Fitting a helical minibinder to the surface of DIB1

The surface we are looking at belongs to the spliceosomal protein DIB1, from Dikarya. It spans a helical stretch, neighbouring strands and several loops, and mixes hydrophobic side chains with charged ones. All structures and binding outcomes here are computed predictions, with no laboratory measurement behind them.

Here is the target: MSYFLPHLPSGWHVDEAIKSEEDRVVVLRFGHDWDSQCMMMDETLYSVAEKVQNFAVIYLVDITEVPDFNKMYELYDPCTVMFFYRNKHIMIDLGTGNNNKI

And here is the starting binder, 83 residues long: QKKEKRKKKEKIYEKAIYILIELILLKGILRVVKKIMELFPGSDDDDDEEFIRKAKKNRKKFIKEYAELKEEFKKLLKKLKKQ

Backbone model:
């Protein structure tokens, strides 16, 4: 399902996507379309995209093509999902101990 | 027969993993919406107040969907435990 979700091809595009949404949460999946964990995540993201479209947009980011955020957000897992609202990274408490990402 | 039974169990397990991922995502989104509503509880801007109203309506809808998906997950777990 990665094919059907929009990709952000550069750090500039990621910054613009985060800045441009005044009313919606920006959901970014960092990883690779070919990774098995990302494939499972992307299928799920696609299935919820319509459900959340009124208050969220979902983008995919390849961490090799767009390495700009790797150190900043510690993107060393194969698949990471992060949330931004009005140019602010939103930390989420899911009871996993990792409040800044999924 | 034993091989076929194991394949069915693996398929149920796979479906349960996908549902768990969806539950985690929906829970995360609901918490983000809740945090946003806490940051903008009263608004002197009409655009912010409309956003909050939409967020409350959408949040109520997603809580219902989350509860339904959680029940589906429970059913799959019962199937796995039975096997």
């Amino acid at each position: 399902m990665s094919y059907f979700l929009p990709h952000l091809p550069s750090g500039w595009h990621v910054d613009e996507a985060i800045k441009s949404e005044e009313d919606r949460v920006v959901v970014l999946r960092f990883g690779h379309d070919w990774d098995s964990q990302c494939m499972m995540m992307d299928e799920t993201l696609y299935s919820v995209a319509e459900k959340v479209q009124n208050f969220a947009v979902i983008y995919l980011v390849d961490i090799t093509e767009v390495p700009d955020f790797n150190k900043m957000y510690e993107l060393y897992d194969p698949c990471t999902v992060m949330f931004f609202y009005r140019n602010k990274h939103i930390m989420i408490d899911l009871g996993t101990g990792n409040n800044n990402k999924i | 027969q034993k091989k076929e039974k194991r394949k069915k169990k693996e398929k149920i397990y796979e479906k349960a993993i996908y549902i768990l991922i969806e539950l985690i995502l929906l829970k995360g989104i609901l918490r983000v919406v809740k945090k946003i509503m806490e940051l903008f509880p009263g608004s002197d801007d009409d655009d912010d107040e409309e956003f909050i109203r939409k967020a409350k309506k959408n949040r109520k809808k997603f809580i219902k969907e989350y509860a339904e998906l959680k029940e589906e997950f429970k059913k799959l777990l019962k199937k796995l435990k039975k096997q």

This binder has no reliably predicted placement on DIB1. Each variant makes replacements in the baseline, the best design so far, and is compared with it.

We begin with Ile24Met/Arg31Leu/Phe51Gln, and predicted binding is greatly improved. The binder now settles into a definite position, with Met24 against target Ile102 and Leu31 against target Ile92, while Gln51 finds no consistent partner. Exchanging a charged arginine for leucine plausibly suits that hydrophobic spot, but we cannot divide the credit. All three replacements enter the baseline.

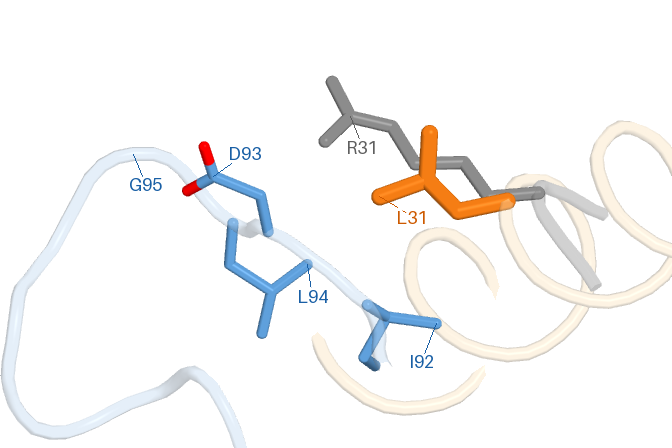
Arg31Leu beside target Ile92 and Leu94, with the old side chain in gray, the new one in orange and target residues in blue. These views use one predicted model apiece and draw its polar contacts as dashes; the text counts only contacts that most of the models share.

Glu22Asn/Phe62Lys/Glu72Ser is far inferior by the score, and the binder's placement becomes uncertain. In the baseline, binder Glu22 and Glu72 both form salt bridges with target Lys51, and binder Phe62 rests against target Val25, Phe55 and Tyr85. Removing both acids while putting a charge on a hydrophobic patch offers several possible causes.

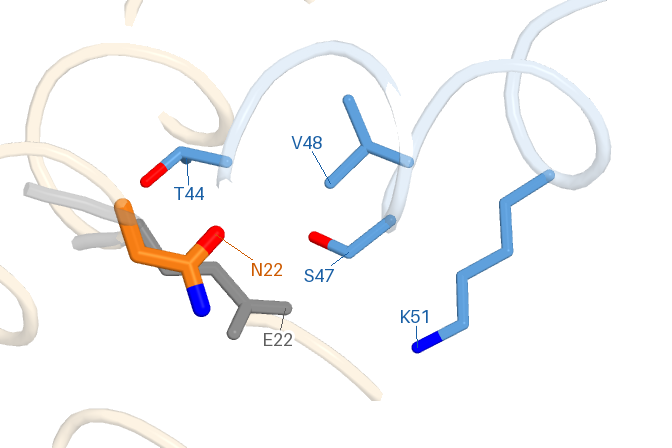
Glu22Asn with target Thr44, Ser47, Val48 and Lys51.

Now take Lys27Arg/Ile36Arg/Phe40Leu, which is expected to hurt badly. Binder Lys27 lies against target Leu94, Ile36 against target Tyr85, and Phe40 against target Tyr85 and Arg86; after the change, no dependable complex emerges. An arginine at 36 may be a poor substitute for compact hydrophobic contact, especially near the target's own arginine.

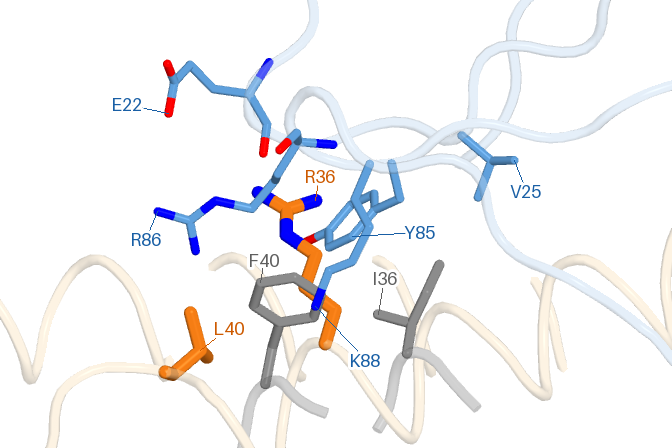
Ile36Arg and Phe40Leu, laid onto the earlier design's pose, near target Tyr85, Arg86 and Lys88.

With Met24Leu/Leu39Val/Glu65Asp, predicted binding is reduced. Binder Leu24 only grazes target Leu94 and Ile102, and Val39 gives up leucine's faint contacts with target Lys88 and Ile90. Asp65 loses glutamate's hydrogen bond to target Asn54 and its contact with Phe55. Each new side chain is shorter, so lost reach is a reasonable reading.

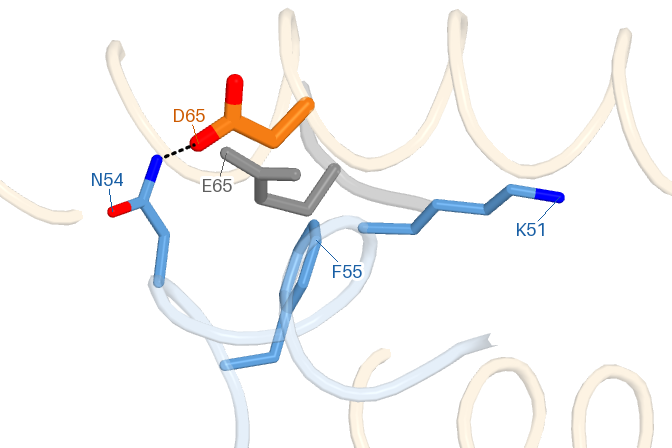
Glu65Asp with target Lys51, Asn54 and Phe55.

Leu25His/Leu31Phe/Lys35Arg sharply reduces predicted binding and leaves the docking unresolved. Binder Leu25 normally sits among target Met41, Thr44 and Leu45, and Leu31 meets target Ile92. Binder Lys35 lies along target Ile90 and hydrogen-bonds to the backbone of Met91. A polar ring at 25 looks ill suited to its largely hydrophobic surroundings, though either larger side chain at 31 or 35 could contribute.

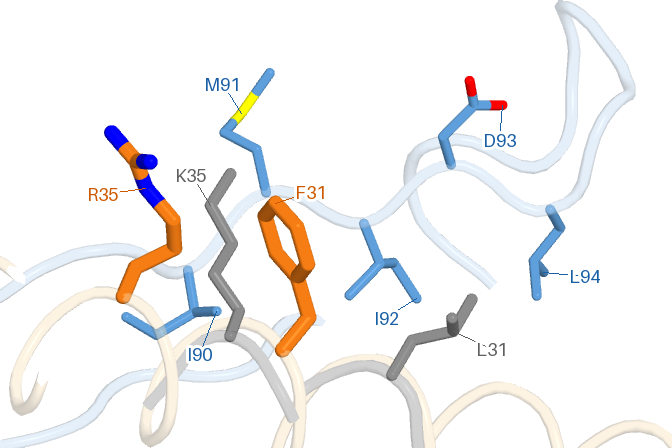
Leu31Phe and Lys35Arg, laid onto the earlier design's pose, beside target Ile90, Met91 and Ile92.

Next comes Val32Met alone, and it is far inferior by the score. Binder Val32 nestles among target Val25, Phe83, Ile90 and Ile92, whereas the methionine version cannot be placed with confidence. Both side chains are hydrophobic, so the likely issue is shape: this site seems to fit a short, branched residue.

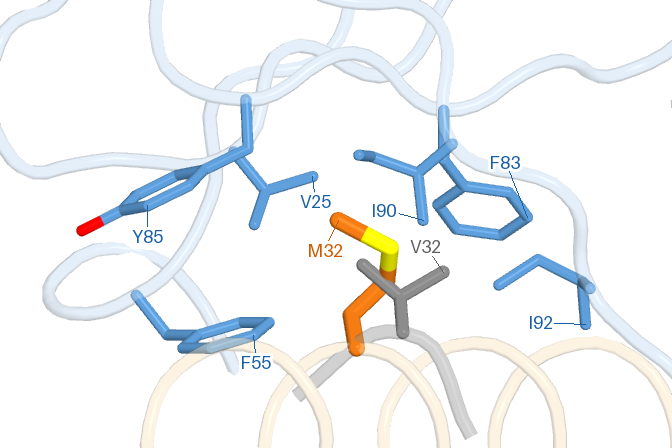
Val32Met among target Val25, Phe83, Ile90 and Ile92.

Ile29Met improves predicted binding by a wide margin. Binder Ile29 contacts target Phe55 and Phe83, while methionine reaches target Val52 instead. Hydrogen bonds from binder Lys35 to target Met91 and from binder Glu65 to target Asn54 disappear. A flexible, unbranched chain may fit better here, but the contacts alone do not explain the gain. Met29 joins the baseline.

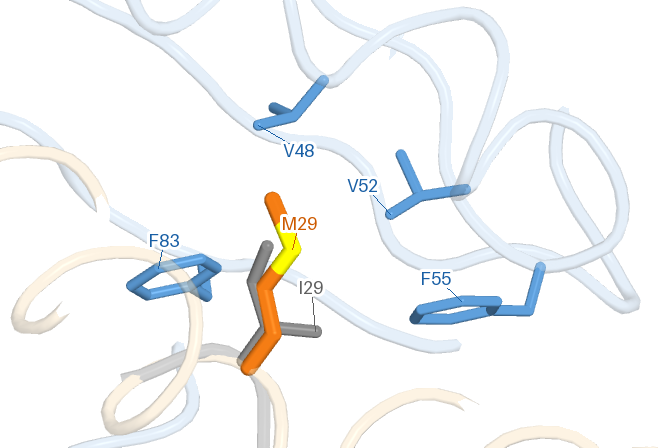
Ile29Met with target Val48, Val52, Phe55 and Phe83.

Consider Leu25Tyr/Lys27Tyr/Asn58His, for which predicted binding is greatly reduced. No convincing arrangement remains. Rings replace binder Leu25 at target Met41, Thr44 and Leu45, binder Lys27 at target Leu94, and binder Asn58, which touches target Asp23 and hydrogen-bonds to Tyr85. Crowding is plausible, particularly at 25, where histidine also appeared in an inferior variant.

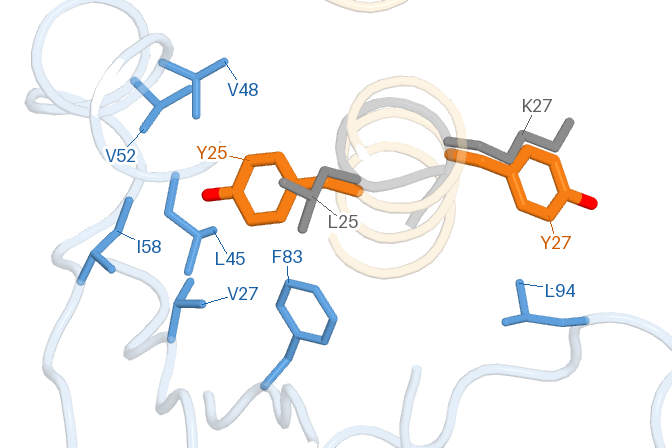
Leu25Tyr and Lys27Tyr near target Leu45, Val48, Phe83 and Leu94.

Ile21Glu/Glu22Asp/Glu65Leu is expected to hurt considerably. Binder Ile21 covers target Met40, Met41 and Thr44, but glutamate keeps only Met40. Binder Asp22 hydrogen-bonds to target Thr44, yet loses Val48 and the salt bridge to Lys51. Binder Leu65 leaves target Phe55 and merely brushes Lys51, and the whole binder moves. Keeping the charge at 22 evidently does not guarantee keeping its partner.

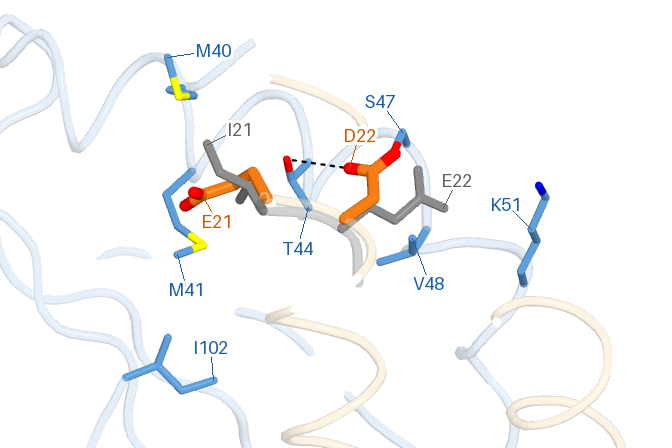
Ile21Glu and Glu22Asp with target Met40, Met41, Thr44, Val48 and Lys51.

For Leu39Ala/Glu65Leu/Leu69Trp, the score is much inferior. Binder Glu65 and Leu69 both lean on target Phe55, and Leu39 lightly meets target Ile90; none of their replacements holds a lasting contact. Binder Glu22 also loses its salt bridge to target Lys51. Extra hydrophobic bulk seems to offer little when it does not engage the target.

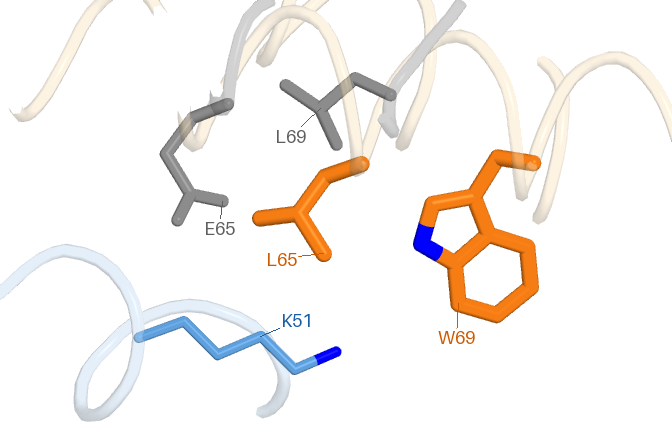
Glu65Leu and Leu69Trp near target Lys51, with the old binder laid onto the new pose.

Predicted binding drops steeply with Ile21Ala/Leu25Met/Glu65Asp. Binder Ala21 retains target Thr44 but loses Met40 and Met41. Binder Met25 keeps target Leu45 and reaches Ile102, abandoning Met41 and Thr44, while Asp65 slips off target Phe55. The binder repositions, perhaps because neither 21 nor 25 now holds target Met41.

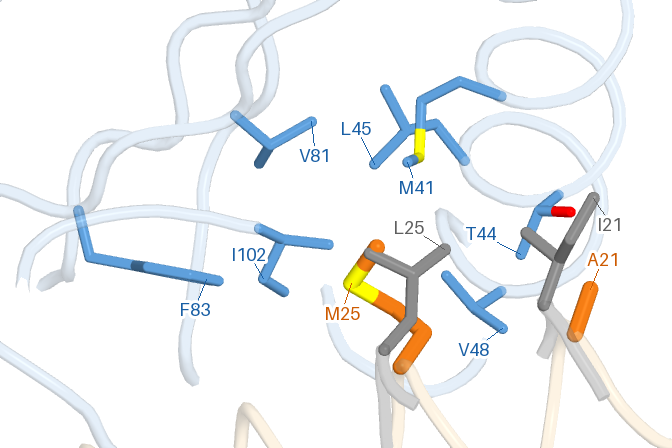
Leu25Met and Ile21Ala with target Met41, Thr44, Leu45 and Ile102.

Ile21Asn, on its own, is expected to hurt a great deal. The asparagine still meets target Met41 and Thr44 but loses Met40, and binder Tyr18 loses both Met40 and its hydrogen bond to target Glu43. The two side chains are similar in size, which suggests that these methionines need a nonpolar partner.

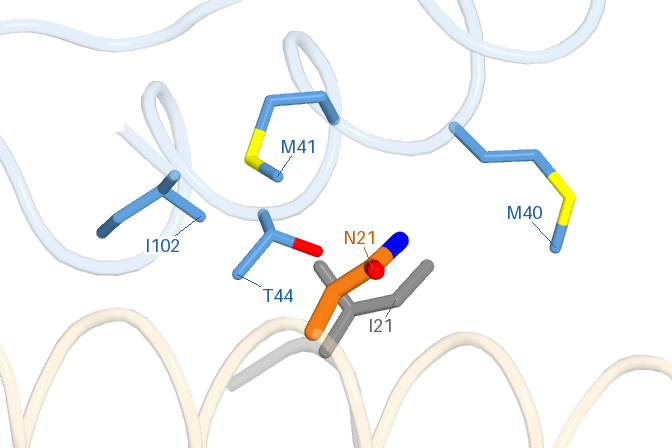
Ile21Asn with target Met40, Met41 and Thr44.

Moving to Tyr18Val, we find predicted binding strongly reduced. Binder Tyr18 lies against target Met40 and Glu43 and hydrogen-bonds to the latter. Valine only skims target Met40 and Thr44. Tyrosine probably earns its place by supplying both a broad ring and a hydroxyl, and valine has neither.

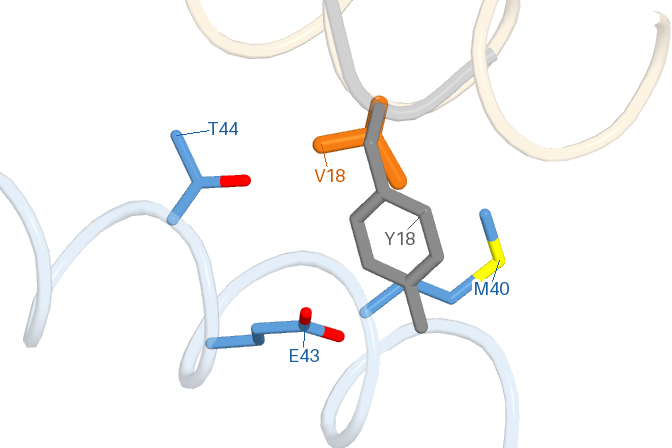
Tyr18Val with target Met40, Glu43 and Thr44.

Met24Glu/Lys27Pro/Lys61His scores as far inferior, with no trustworthy binding position. Binder Met24 had met target Ile102, Lys27 had met target Leu94, and Lys61 had hydrogen-bonded to the target backbone at Asp23 and Asn54. A charge beside isoleucine, a proline inside the first helix and a shorter side chain at 61 could each be responsible.

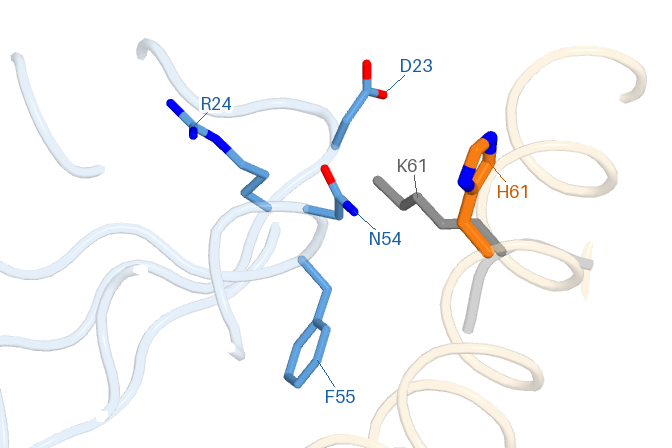
Lys61His with target Asp23, Arg24, Asn54 and Phe55.

The charge reversal Lys35Glu greatly reduces predicted binding. Both side chains lie against target Ile90, so the local contact does not explain it. Farther away, binder Asn58 loses target Asp23 and Tyr85, and binder Lys61 loses its hydrogen bond to the Asp23 backbone. The effect may be indirect, through how the binder sits.

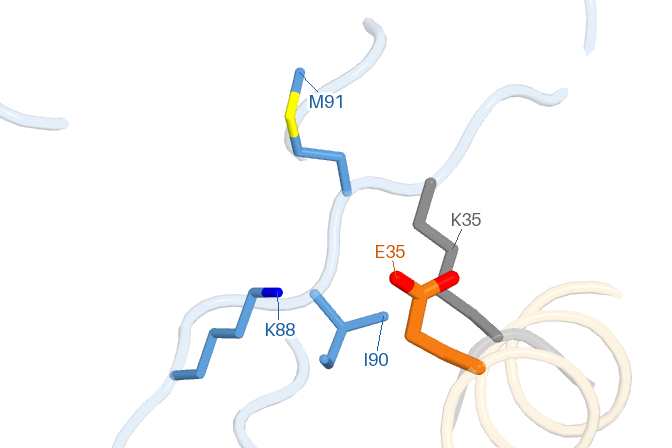
Lys35Glu with target Lys88, Ile90 and Met91.

Val32Phe/Val33Tyr/Glu65Tyr is expected to hurt severely, and the complex becomes ill defined. Binder Val33 and Glu65 both contact target Phe55, while Val32 fills the site lined by target Val25, Phe83, Ile90 and Ile92. Three aromatic rings probably overfill this region, consistent with what methionine alone does at 32.

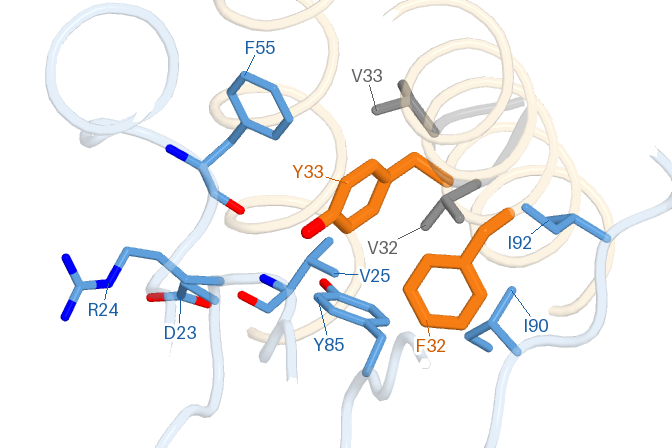
Val32Phe and Val33Tyr, laid onto the earlier design's pose, near target Val25, Phe55, Ile90 and Ile92.

With Glu14Trp/Leu25Ile/Leu26Met, predicted binding is improved. Binder Trp14 just reaches target Met40, where glutamate had no regular contact. Ile25 keeps leucine's partners, target Met41, Thr44 and Leu45, and position 26 still has none. The binder shifts, and its Met29 trades target Val52 for Phe55, Ala56 and Phe83, while Asn58 lets go of target Asp23 and Tyr85. Better hydrophobic seating may be the reason, though no single replacement can claim it. All three are carried forward.

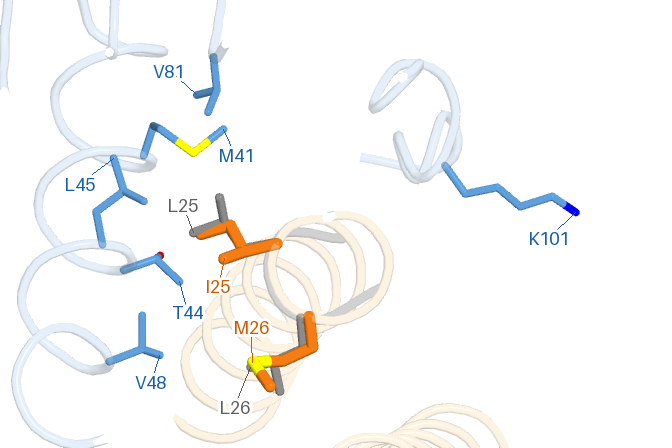
Leu25Ile and Leu26Met with target Met41, Thr44, Leu45 and Val48.

Then Ile21Pro is far inferior by the score. Proline keeps target Thr44 but loses Met40 and Met41. Nearby, binder Tyr18 loses its hydrogen bond to target Glu43, Glu22 loses target Val48, and Ile25 loses target Thr44. Proline likely disturbs the helix and, like the other replacements at 21, fails to cover both methionines.

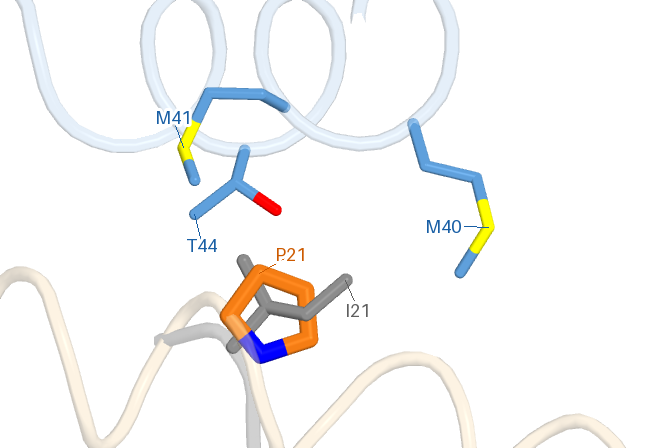
Ile21Pro with target Met40, Met41 and Thr44.

The best design overall therefore carries Glu14Trp/Ile24Met/Leu25Ile/Leu26Met/Ile29Met/Arg31Leu/Phe51Gln. Its modelled interface is confident, and its predicted binding is greatly improved over the start.

Its sequence is: QKKEKRKKKEKIYWKAIYILIELMIMKGMLLVVKKIMELFPGSDDDDDEEQIRKAKKNRKKFIKEYAELKEEFKKLLKKLKKQ

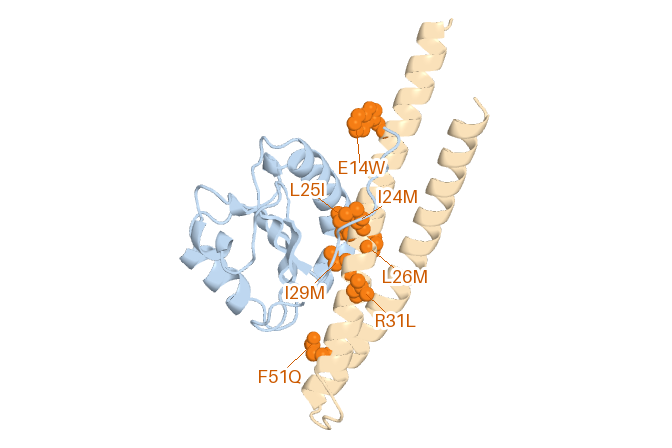
The whole final complex, with the target in pale blue, the binder in pale orange and side chains that differ from the start as orange spheres.

So what does this target want? The predictions favor a largely hydrophobic face on the binder's first helix. Isoleucine at 21 and isoleucine or leucine at 25 cover target Met40, Met41, Thr44 and Leu45. Methionine at 29 reaches target Phe55 and Phe83, and a small valine at 32 fits among target Val25, Phe83, Ile90 and Ile92. Binder Leu31, Val33, Ile36 and, from the second helix, Phe62 extend that surface, although none is tested alone.

Around this core, the predictions favor binder Tyr18 for its hydrogen bond to target Glu43, Glu22 for its salt bridge to target Lys51, and lysine over glutamate at 35. They argue against polar residues or proline at 21, larger residues at 32 and a small one at 18. Less certainly, since those replacements come in groups, they disfavor rings at 25 and shorter side chains at 22.